# Minibinder design against a cyanobacterial YCII-related domain

The target is a YCII-related domain-containing protein from Cyanobacteriota.

Target sequence: MPKYVMFGSYCENVLEKREPYRAEHLERLKQQKESGVLLTIGPTQDVTKIFGIYDAEDEATVRQLIESDPYWQNGIWTEYDVKAWIQVY

Starting binder: MPSYEELERKLEQAIDELRIAIENGNPQLVPALQLTEAFYRRFRGDPGMDPEEVLAYIRFANRFTM

Here is the predicted structure of the unmutated complex.
Amino acid sequence: MPKYVMFGSYCENVLEKREPYRAEHLERLKQQKESGVLLTIGPTQDVTKIFGIYDAEDEATVRQLIESDPYWQNGIWTEYDVKAWIQVY
Amino acid sequence: MPSYEELERKLEQAIDELRIAIENGNPQLVPALQLTEAFYRRFRGDPGMDPEEVLAYIRFANRFTM
Repeated sequence: MPKYVMFGSYCENVLEKREPYRAEHLERLKQQKESGVLLTIGPTQDVTKIFGIYDAEDEATVRQLIESDPYWQNGIWTEYDVKAWIQVY
Repeated sequence: MPSYEELERKLEQAIDELRIAIENGNPQLVPALQLTEAFYRRFRGDPGMDPEEVLAYIRFANRFTM
């Protein structure tokens, strides 16, 4: 299947603000990883951005996964972009 | 306020996430793992520890993960 990269932003004061949603968020990511649709994900070292790589049928599937996430729905992630990605290495 | 069991679970998850991040190429997180493991041992030895202190530490331990 095609690969997609996601790059997004965390809100300010993320450590405190994410707490009510973090357990559900992490369980969702674990399930997506186990199913193979999420290949890898992690924050930048300064924890202002999030980067992930998806292996999905289409871009709409990736956007639905992101937009159904409690971090998006509750403003923990404030912006994101998704691009189809050509993995050379 | 979260229960002792919920705080225990959150600390264990923080440790597991740090271990995974280190295995994935982030050796700079080893000191954070060591500190979190030491705090976890203290937590396990003190059932009356202030839950707010434990929550603050959990947020600190989680600052490098999702």

All structures and binding outcomes below come from a model, and none has been measured in the lab.

## 1. Binder position 59

Valine in place of Arg59, in the binder's third helix, is predicted to improve binding. The starting design has no reliable placement on the target, whereas this candidate settles with Val59 against the target's Leu15, Glu16 and Glu19. A compact nonpolar side chain probably suits the leucine and the hydrocarbon stems of the glutamates better than a long, flexible arginine does. This candidate becomes the baseline.

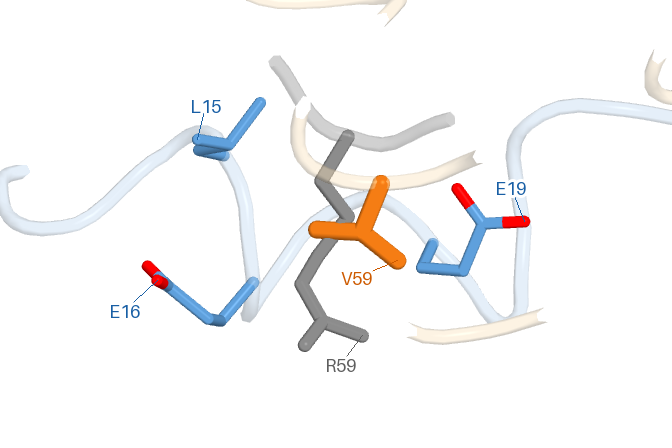
Valine (orange) in place of Arg59 (gray), with target residues Leu15, Glu16 and Glu19 in blue. Throughout, dashed lines are the polar contacts of just the one model drawn; only those that persist from model to model count as bonds in the text.

## 2. Binder position 63

With phenylalanine in place of Arg63, predicted binding is much weaker. In the baseline, Arg63 lies in the binder's C-terminal loop and rests against the target's Leu15; after the mutation, the model cannot dock the binder with confidence. A neighbouring leucine is evidently no guarantee that an aromatic ring will fit, and Arg63 stays.

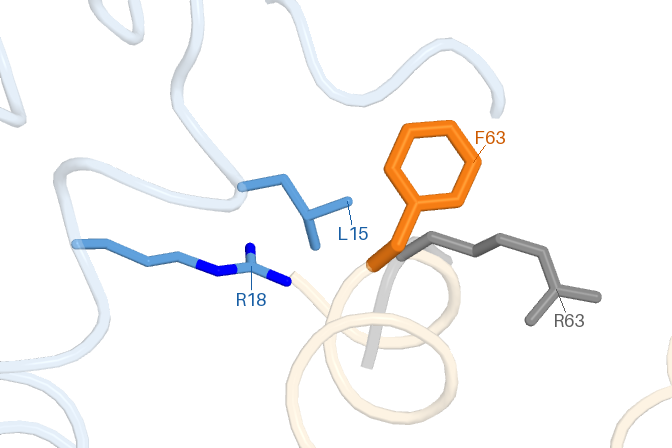
Phenylalanine in place of Arg63, overlaid on the baseline's pose beside target Leu15 and Arg18.

## 3. Binder position 64

Alanine in place of Phe64 comes out far behind in the prediction. This loop phenylalanine only grazes the target's Pro43 and Val47, yet without it the binder has no settled position. Such light contact does not explain so large a loss, though the ring may help shape the loop. Phe64 is kept.

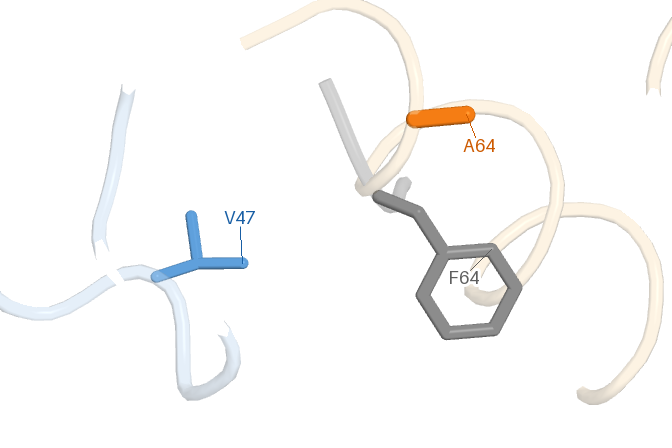
Alanine in place of Phe64, near target Val47.

## 4. Binder position 62

The modelled interface deteriorates sharply with leucine in place of Asn62. At the end of the third helix, the asparagine lies against the target's Arg22 and makes a backbone hydrogen bond with its Arg18. The leucine candidate finds no dependable pose and is dropped. A nonpolar side chain may be a poor partner for these charged residues.

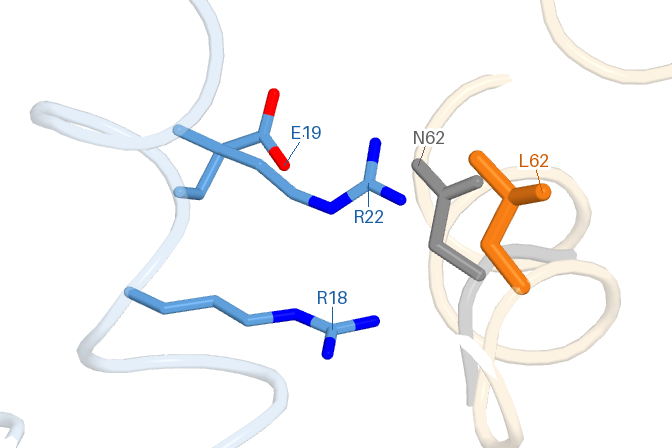
Leucine in place of Asn62, with target Arg18, Glu19 and Arg22.

## 5. Binder positions 58, 59, 65 and 66

This candidate has lysine in place of Ile58, phenylalanine in place of Val59, aspartate in place of Thr65 and valine in place of Met66. By the model, it is far less likely to bind.

In the baseline, Ile58 makes no lasting contact, while Val59 meets target Leu15, Glu16 and Glu19. Thr65 hydrogen-bonds to target Arg22 and, through backbone, to Arg18. Met66 lies against target Leu26, Ile41, Gly42, Pro43 and Ile50, with backbone hydrogen bonds to Arg18 and Tyr71. The candidate cannot be placed reliably, but no single mutation can be blamed. None is carried forward.

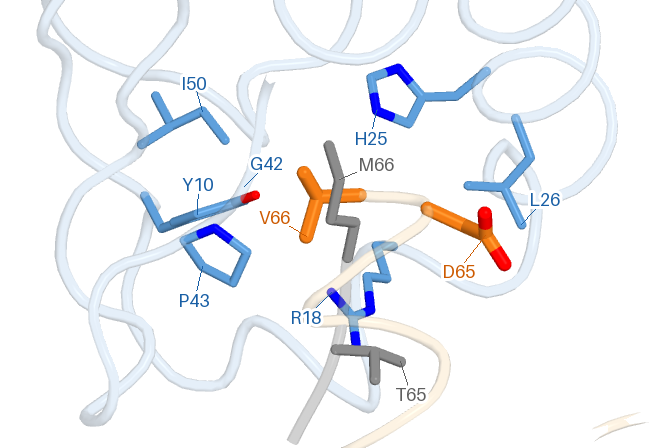
Valine in place of Met66 and aspartate in place of Thr65, with target residues including Arg18, Leu26, Pro43 and Ile50.

## 6. Binder position 62

Glutamine in place of Asn62 is predicted to impair binding. The pose that holds the asparagine against target Arg18 and Arg22 becomes uncertain. Glutamine keeps the amide but adds a methylene group, which suggests that reach matters here as well as polarity. The baseline is unchanged.

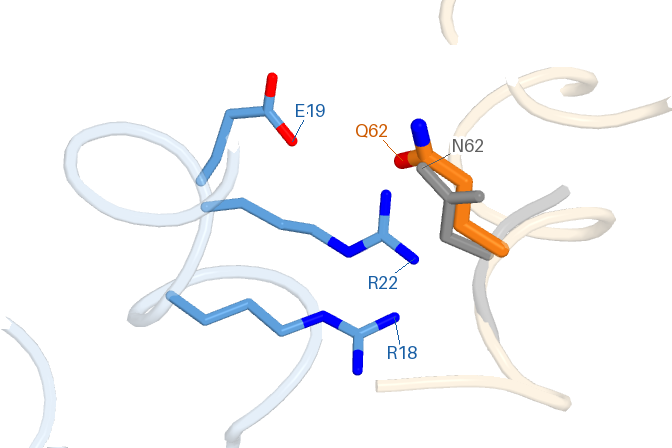
Glutamine in place of Asn62, beside target Arg18, Glu19 and Arg22.

## 7. Binder position 63

A candidate with proline in place of Arg63 falls far behind in the prediction. The arginine leans on target Leu15, while the proline version has no clear docking arrangement. Proline restricts the backbone and lacks arginine's long side chain, and either could be responsible. It is not adopted.

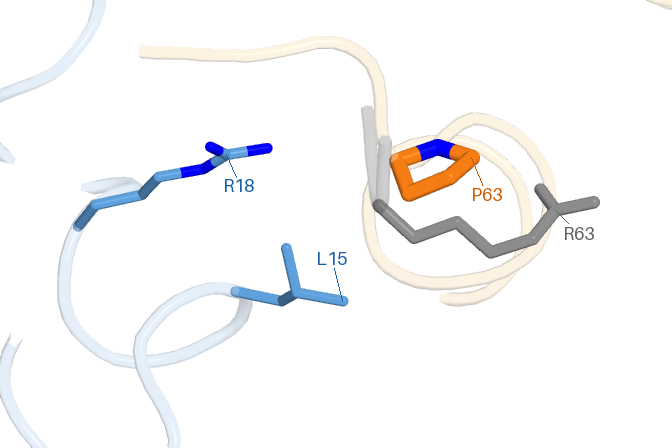
Proline in place of Arg63, with target Leu15 and Arg18.

## 8. Binder position 62

Predicted binding is far weaker with serine in place of Asn62. The model no longer settles on a complex, so the contacts with target Arg18 and Arg22 cannot be traced. Serine is polar, but shorter and without an amide. Together with leucine and glutamine, it points to a need for both the size and the chemistry of asparagine, which is retained.

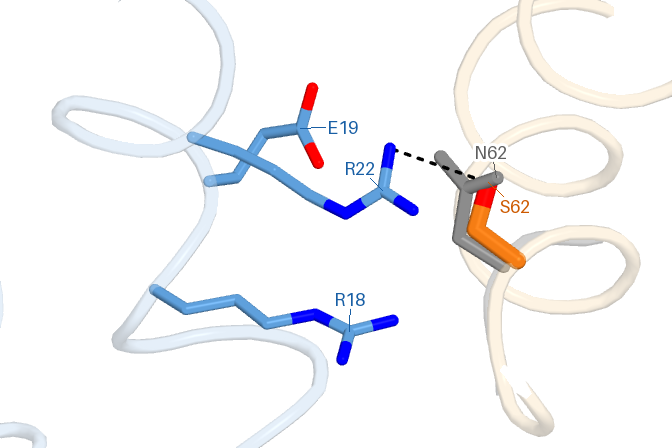
Serine in place of Asn62, near target Arg18, Glu19 and Arg22.

## 9. Binder position 60

Leucine in place of Phe60 leaves predicted binding about the same. Neither side chain at this third-helix position touches the target consistently. Elsewhere, binder Glu17 gains contact with target Leu26, and binder Asn62 gains a hydrogen bond to target Arg22. These bring no clear benefit, so the baseline keeps Phe60.

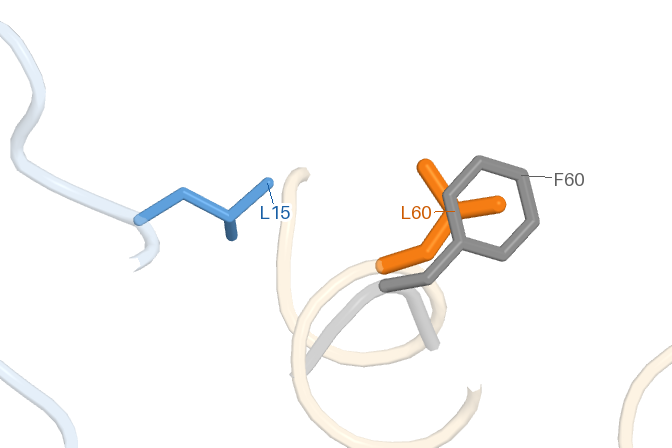
Leucine in place of Phe60, with target Leu15.

## 10. Binder position 66

With proline in place of Met66, the binder's C-terminal residue, the modelled interface improves greatly. Methionine spreads over target Leu26, Ile41, Gly42, Pro43 and Ile50, whereas proline sits against Leu26, Leu29 and Ile41. Backbone hydrogen bonding shifts from target Arg18 and Tyr71 to His25.

Nearby, binder Phe64 now presses against target Gln45 and Val47, and binder Thr65 adds a hydrogen bond to target Arg18. The salt bridge from binder Lys10 to target Glu19 is lost, as is Val59's contact with target Glu16. The rigid ring plausibly fits the hydrophobic patch while steadying the loop before it. This candidate is the new baseline.

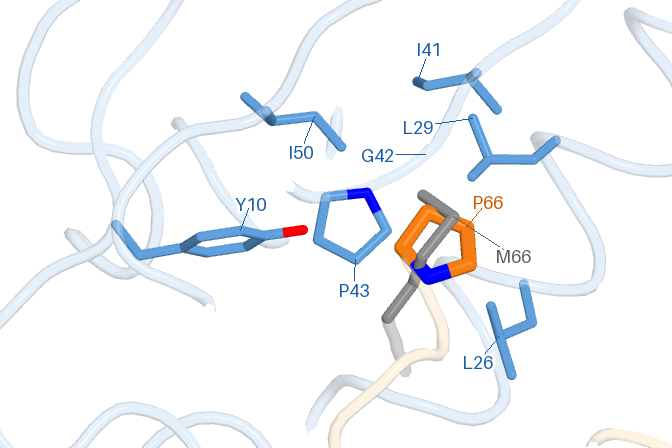
Proline in place of Met66, among target residues including Leu26, Leu29, Ile41 and Ile50.

## 11. Binder positions 10, 17, 28 and 35

Here the binder has arginine in place of Lys10 and aspartate in place of Glu17 in its first helix, plus valine in place of Gln28 and glutamate in place of Leu35 in its second. The combination comes out ahead in the prediction.

Val28 rests against target Gln45, which Gln28 only brushes. Asp17 makes just a glancing contact with target Arg22, where the longer Glu17 forms a salt bridge. Positions 10 and 35 have no persistent contact before or after. Closer packing at position 28 may help, but no mutation is tested alone, so the gain belongs to the set. All four enter the baseline.

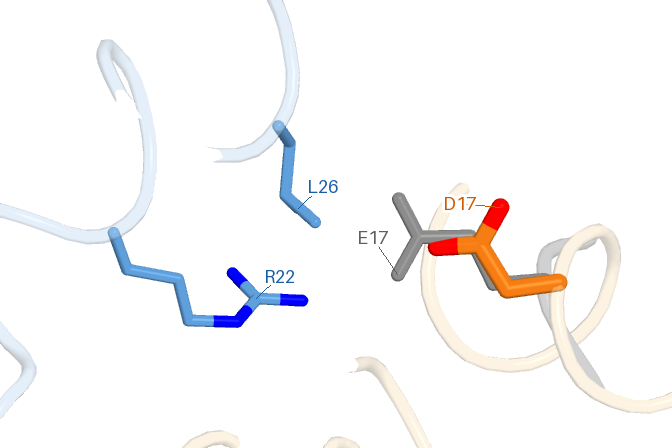
Aspartate in place of Glu17, with target Arg22 and Leu26.

## 12. Binder positions 10, 28, 59 and 63

Glutamine in place of Arg10, methionine in place of Val28, glutamate in place of Val59 and leucine in place of Arg63 are together predicted to impair binding severely. In the baseline, Arg10 has no stable partner, Val28 meets target Gln45, Val59 meets target Leu15 and Glu19, and Arg63 also touches Leu15. The candidate has no trustworthy pose. Repulsion between Glu59 and the target's Glu16 and Glu19 is one possible cause, but it cannot be separated from the other changes. The set is discarded.

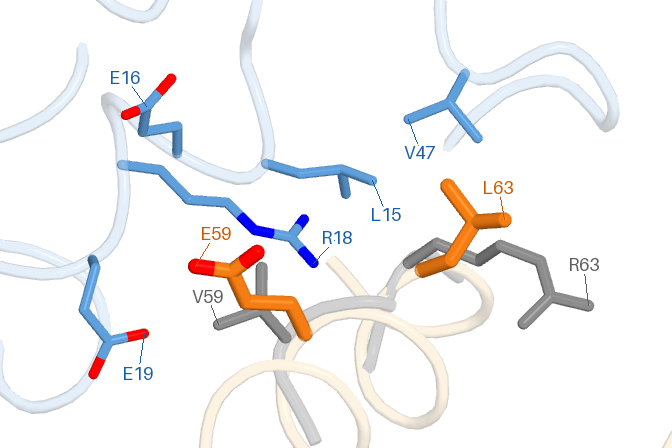
Leucine in place of Arg63 and glutamate in place of Val59, with target Leu15, Glu16, Arg18, Glu19 and Val47.

## 13. Binder position 66

Tyrosine in place of Pro66 makes the design much less likely to bind, by the model. Proline nestles against target Leu26, Leu29 and Ile41, but with tyrosine the binder's placement becomes uncertain. The large ring may not fit, or the loop may need proline's rigidity. Pro66 remains.

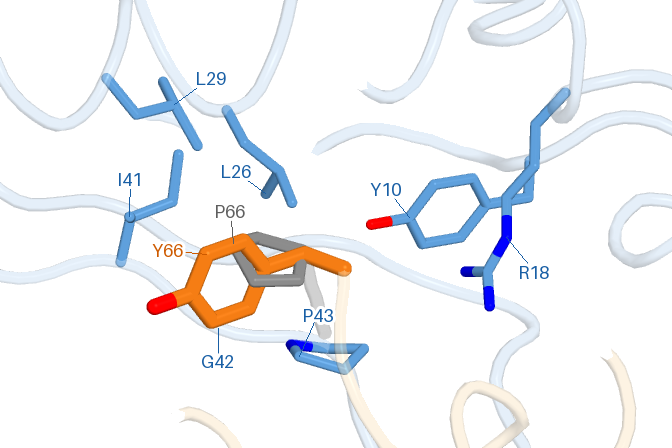
Tyrosine in place of Pro66, with target residues including Leu26, Leu29 and Ile41.

## 14. Binder position 66

Predicted binding is much weaker with isoleucine in place of Pro66. Isoleucine keeps the contacts with target Leu26, Leu29 and Ile41, also reaches Gly42 and Ile50, and makes a backbone hydrogen bond with Arg22. However, binder Thr65 loses a hydrogen bond to target Arg18 and its packing against Arg22.

Like methionine, isoleucine touches more of the target than proline and still fares worse. This suggests that proline's value lies partly in how it positions its neighbour. The baseline stands.

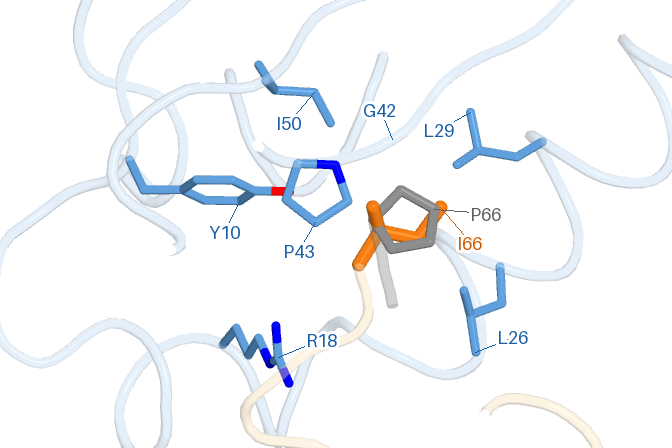
Isoleucine in place of Pro66, near target residues including Leu26, Leu29, Gly42 and Ile50.

## 15. Binder position 63

With aspartate in place of Arg63, the modelled interface deteriorates badly. The arginine lies along target Leu15, whereas the aspartate candidate has no well-defined binding mode. Charge reversal may contribute, but uncharged phenylalanine and proline also lose heavily. Arginine's long, flexible chain, its positive charge or both may be needed, and it is kept.

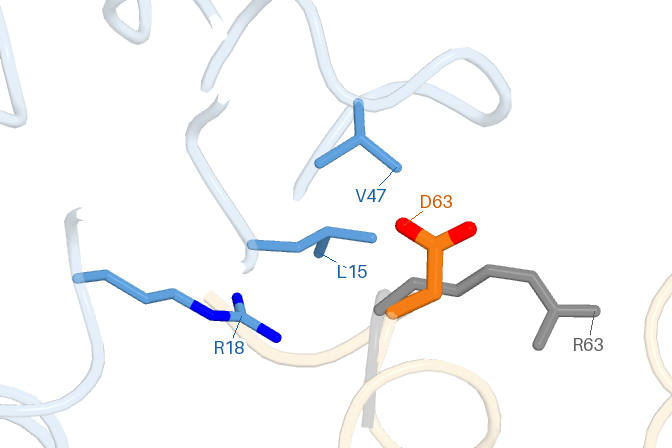
Aspartate in place of Arg63, with target Leu15, Arg18 and Val47.

## 16. Binder position 65

Asparagine in place of Thr65 comes out roughly level in the prediction. It preserves the hydrogen bond to target Arg22 and the backbone bond with Arg18, but gives up threonine's other bond to Arg18 and lies against target Leu26 instead of Arg22. Binder Pro66 recovers a backbone hydrogen bond with target His25 that the current baseline lacks. These exchanges appear to cancel, and Thr65 stays.

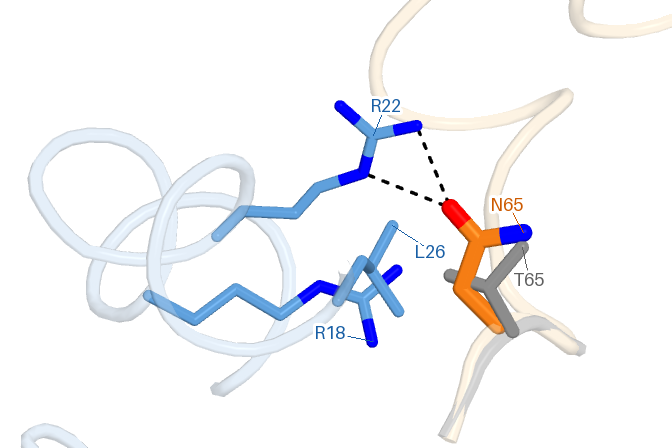
Asparagine in place of Thr65, with target Arg18, Arg22 and Leu26.

## Final design

The best design is candidate 11, whose predicted binding is far stronger than the starting binder's and whose interface is modelled with confidence. It carries Val59 from candidate 1, Pro66 from candidate 10, and its own Arg10, Asp17, Val28 and Glu35.

Final sequence: MPSYEELERRLEQAIDDLRIAIENGNPVLVPALQETEAFYRRFRGDPGMDPEEVLAYIVFANRFTP

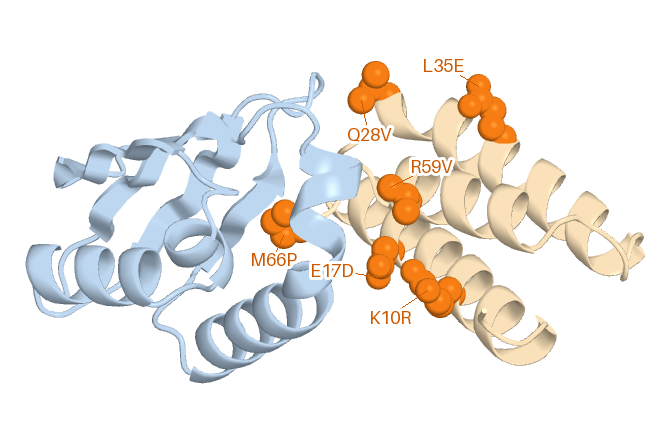
The final complex, with the target in pale blue, the binder in pale orange and side chains that differ from the start as orange spheres.

## What the predictions favor

The modelled interface rests mainly on the end of the binder's third helix and the loop after it. At position 59, the predictions favor a compact nonpolar valine over arginine, set against target Leu15 and Glu19. Position 63 does best with arginine beside target Leu15, and position 64 with phenylalanine against target Gln45 and Val47. At position 66, proline is preferred on the hydrophobic patch of target Leu26, Leu29 and Ile41.

For the target's Arg18 and Arg22, the model favors small, neutral hydrogen-bonding partners: asparagine at binder position 62, and threonine or asparagine at 65. Binder Val28 adds contact with target Gln45, though its separate contribution is unknown, and position 60 accepts phenylalanine or leucine.

The predictions argue against leucine, glutamine or serine at binder position 62; phenylalanine, proline or aspartate at 63; alanine at 64; and methionine, isoleucine or tyrosine at 66. Broader hydrophobic contact at the C-terminus appears to be a poor trade when it disturbs the neighbouring contacts with the target's arginines.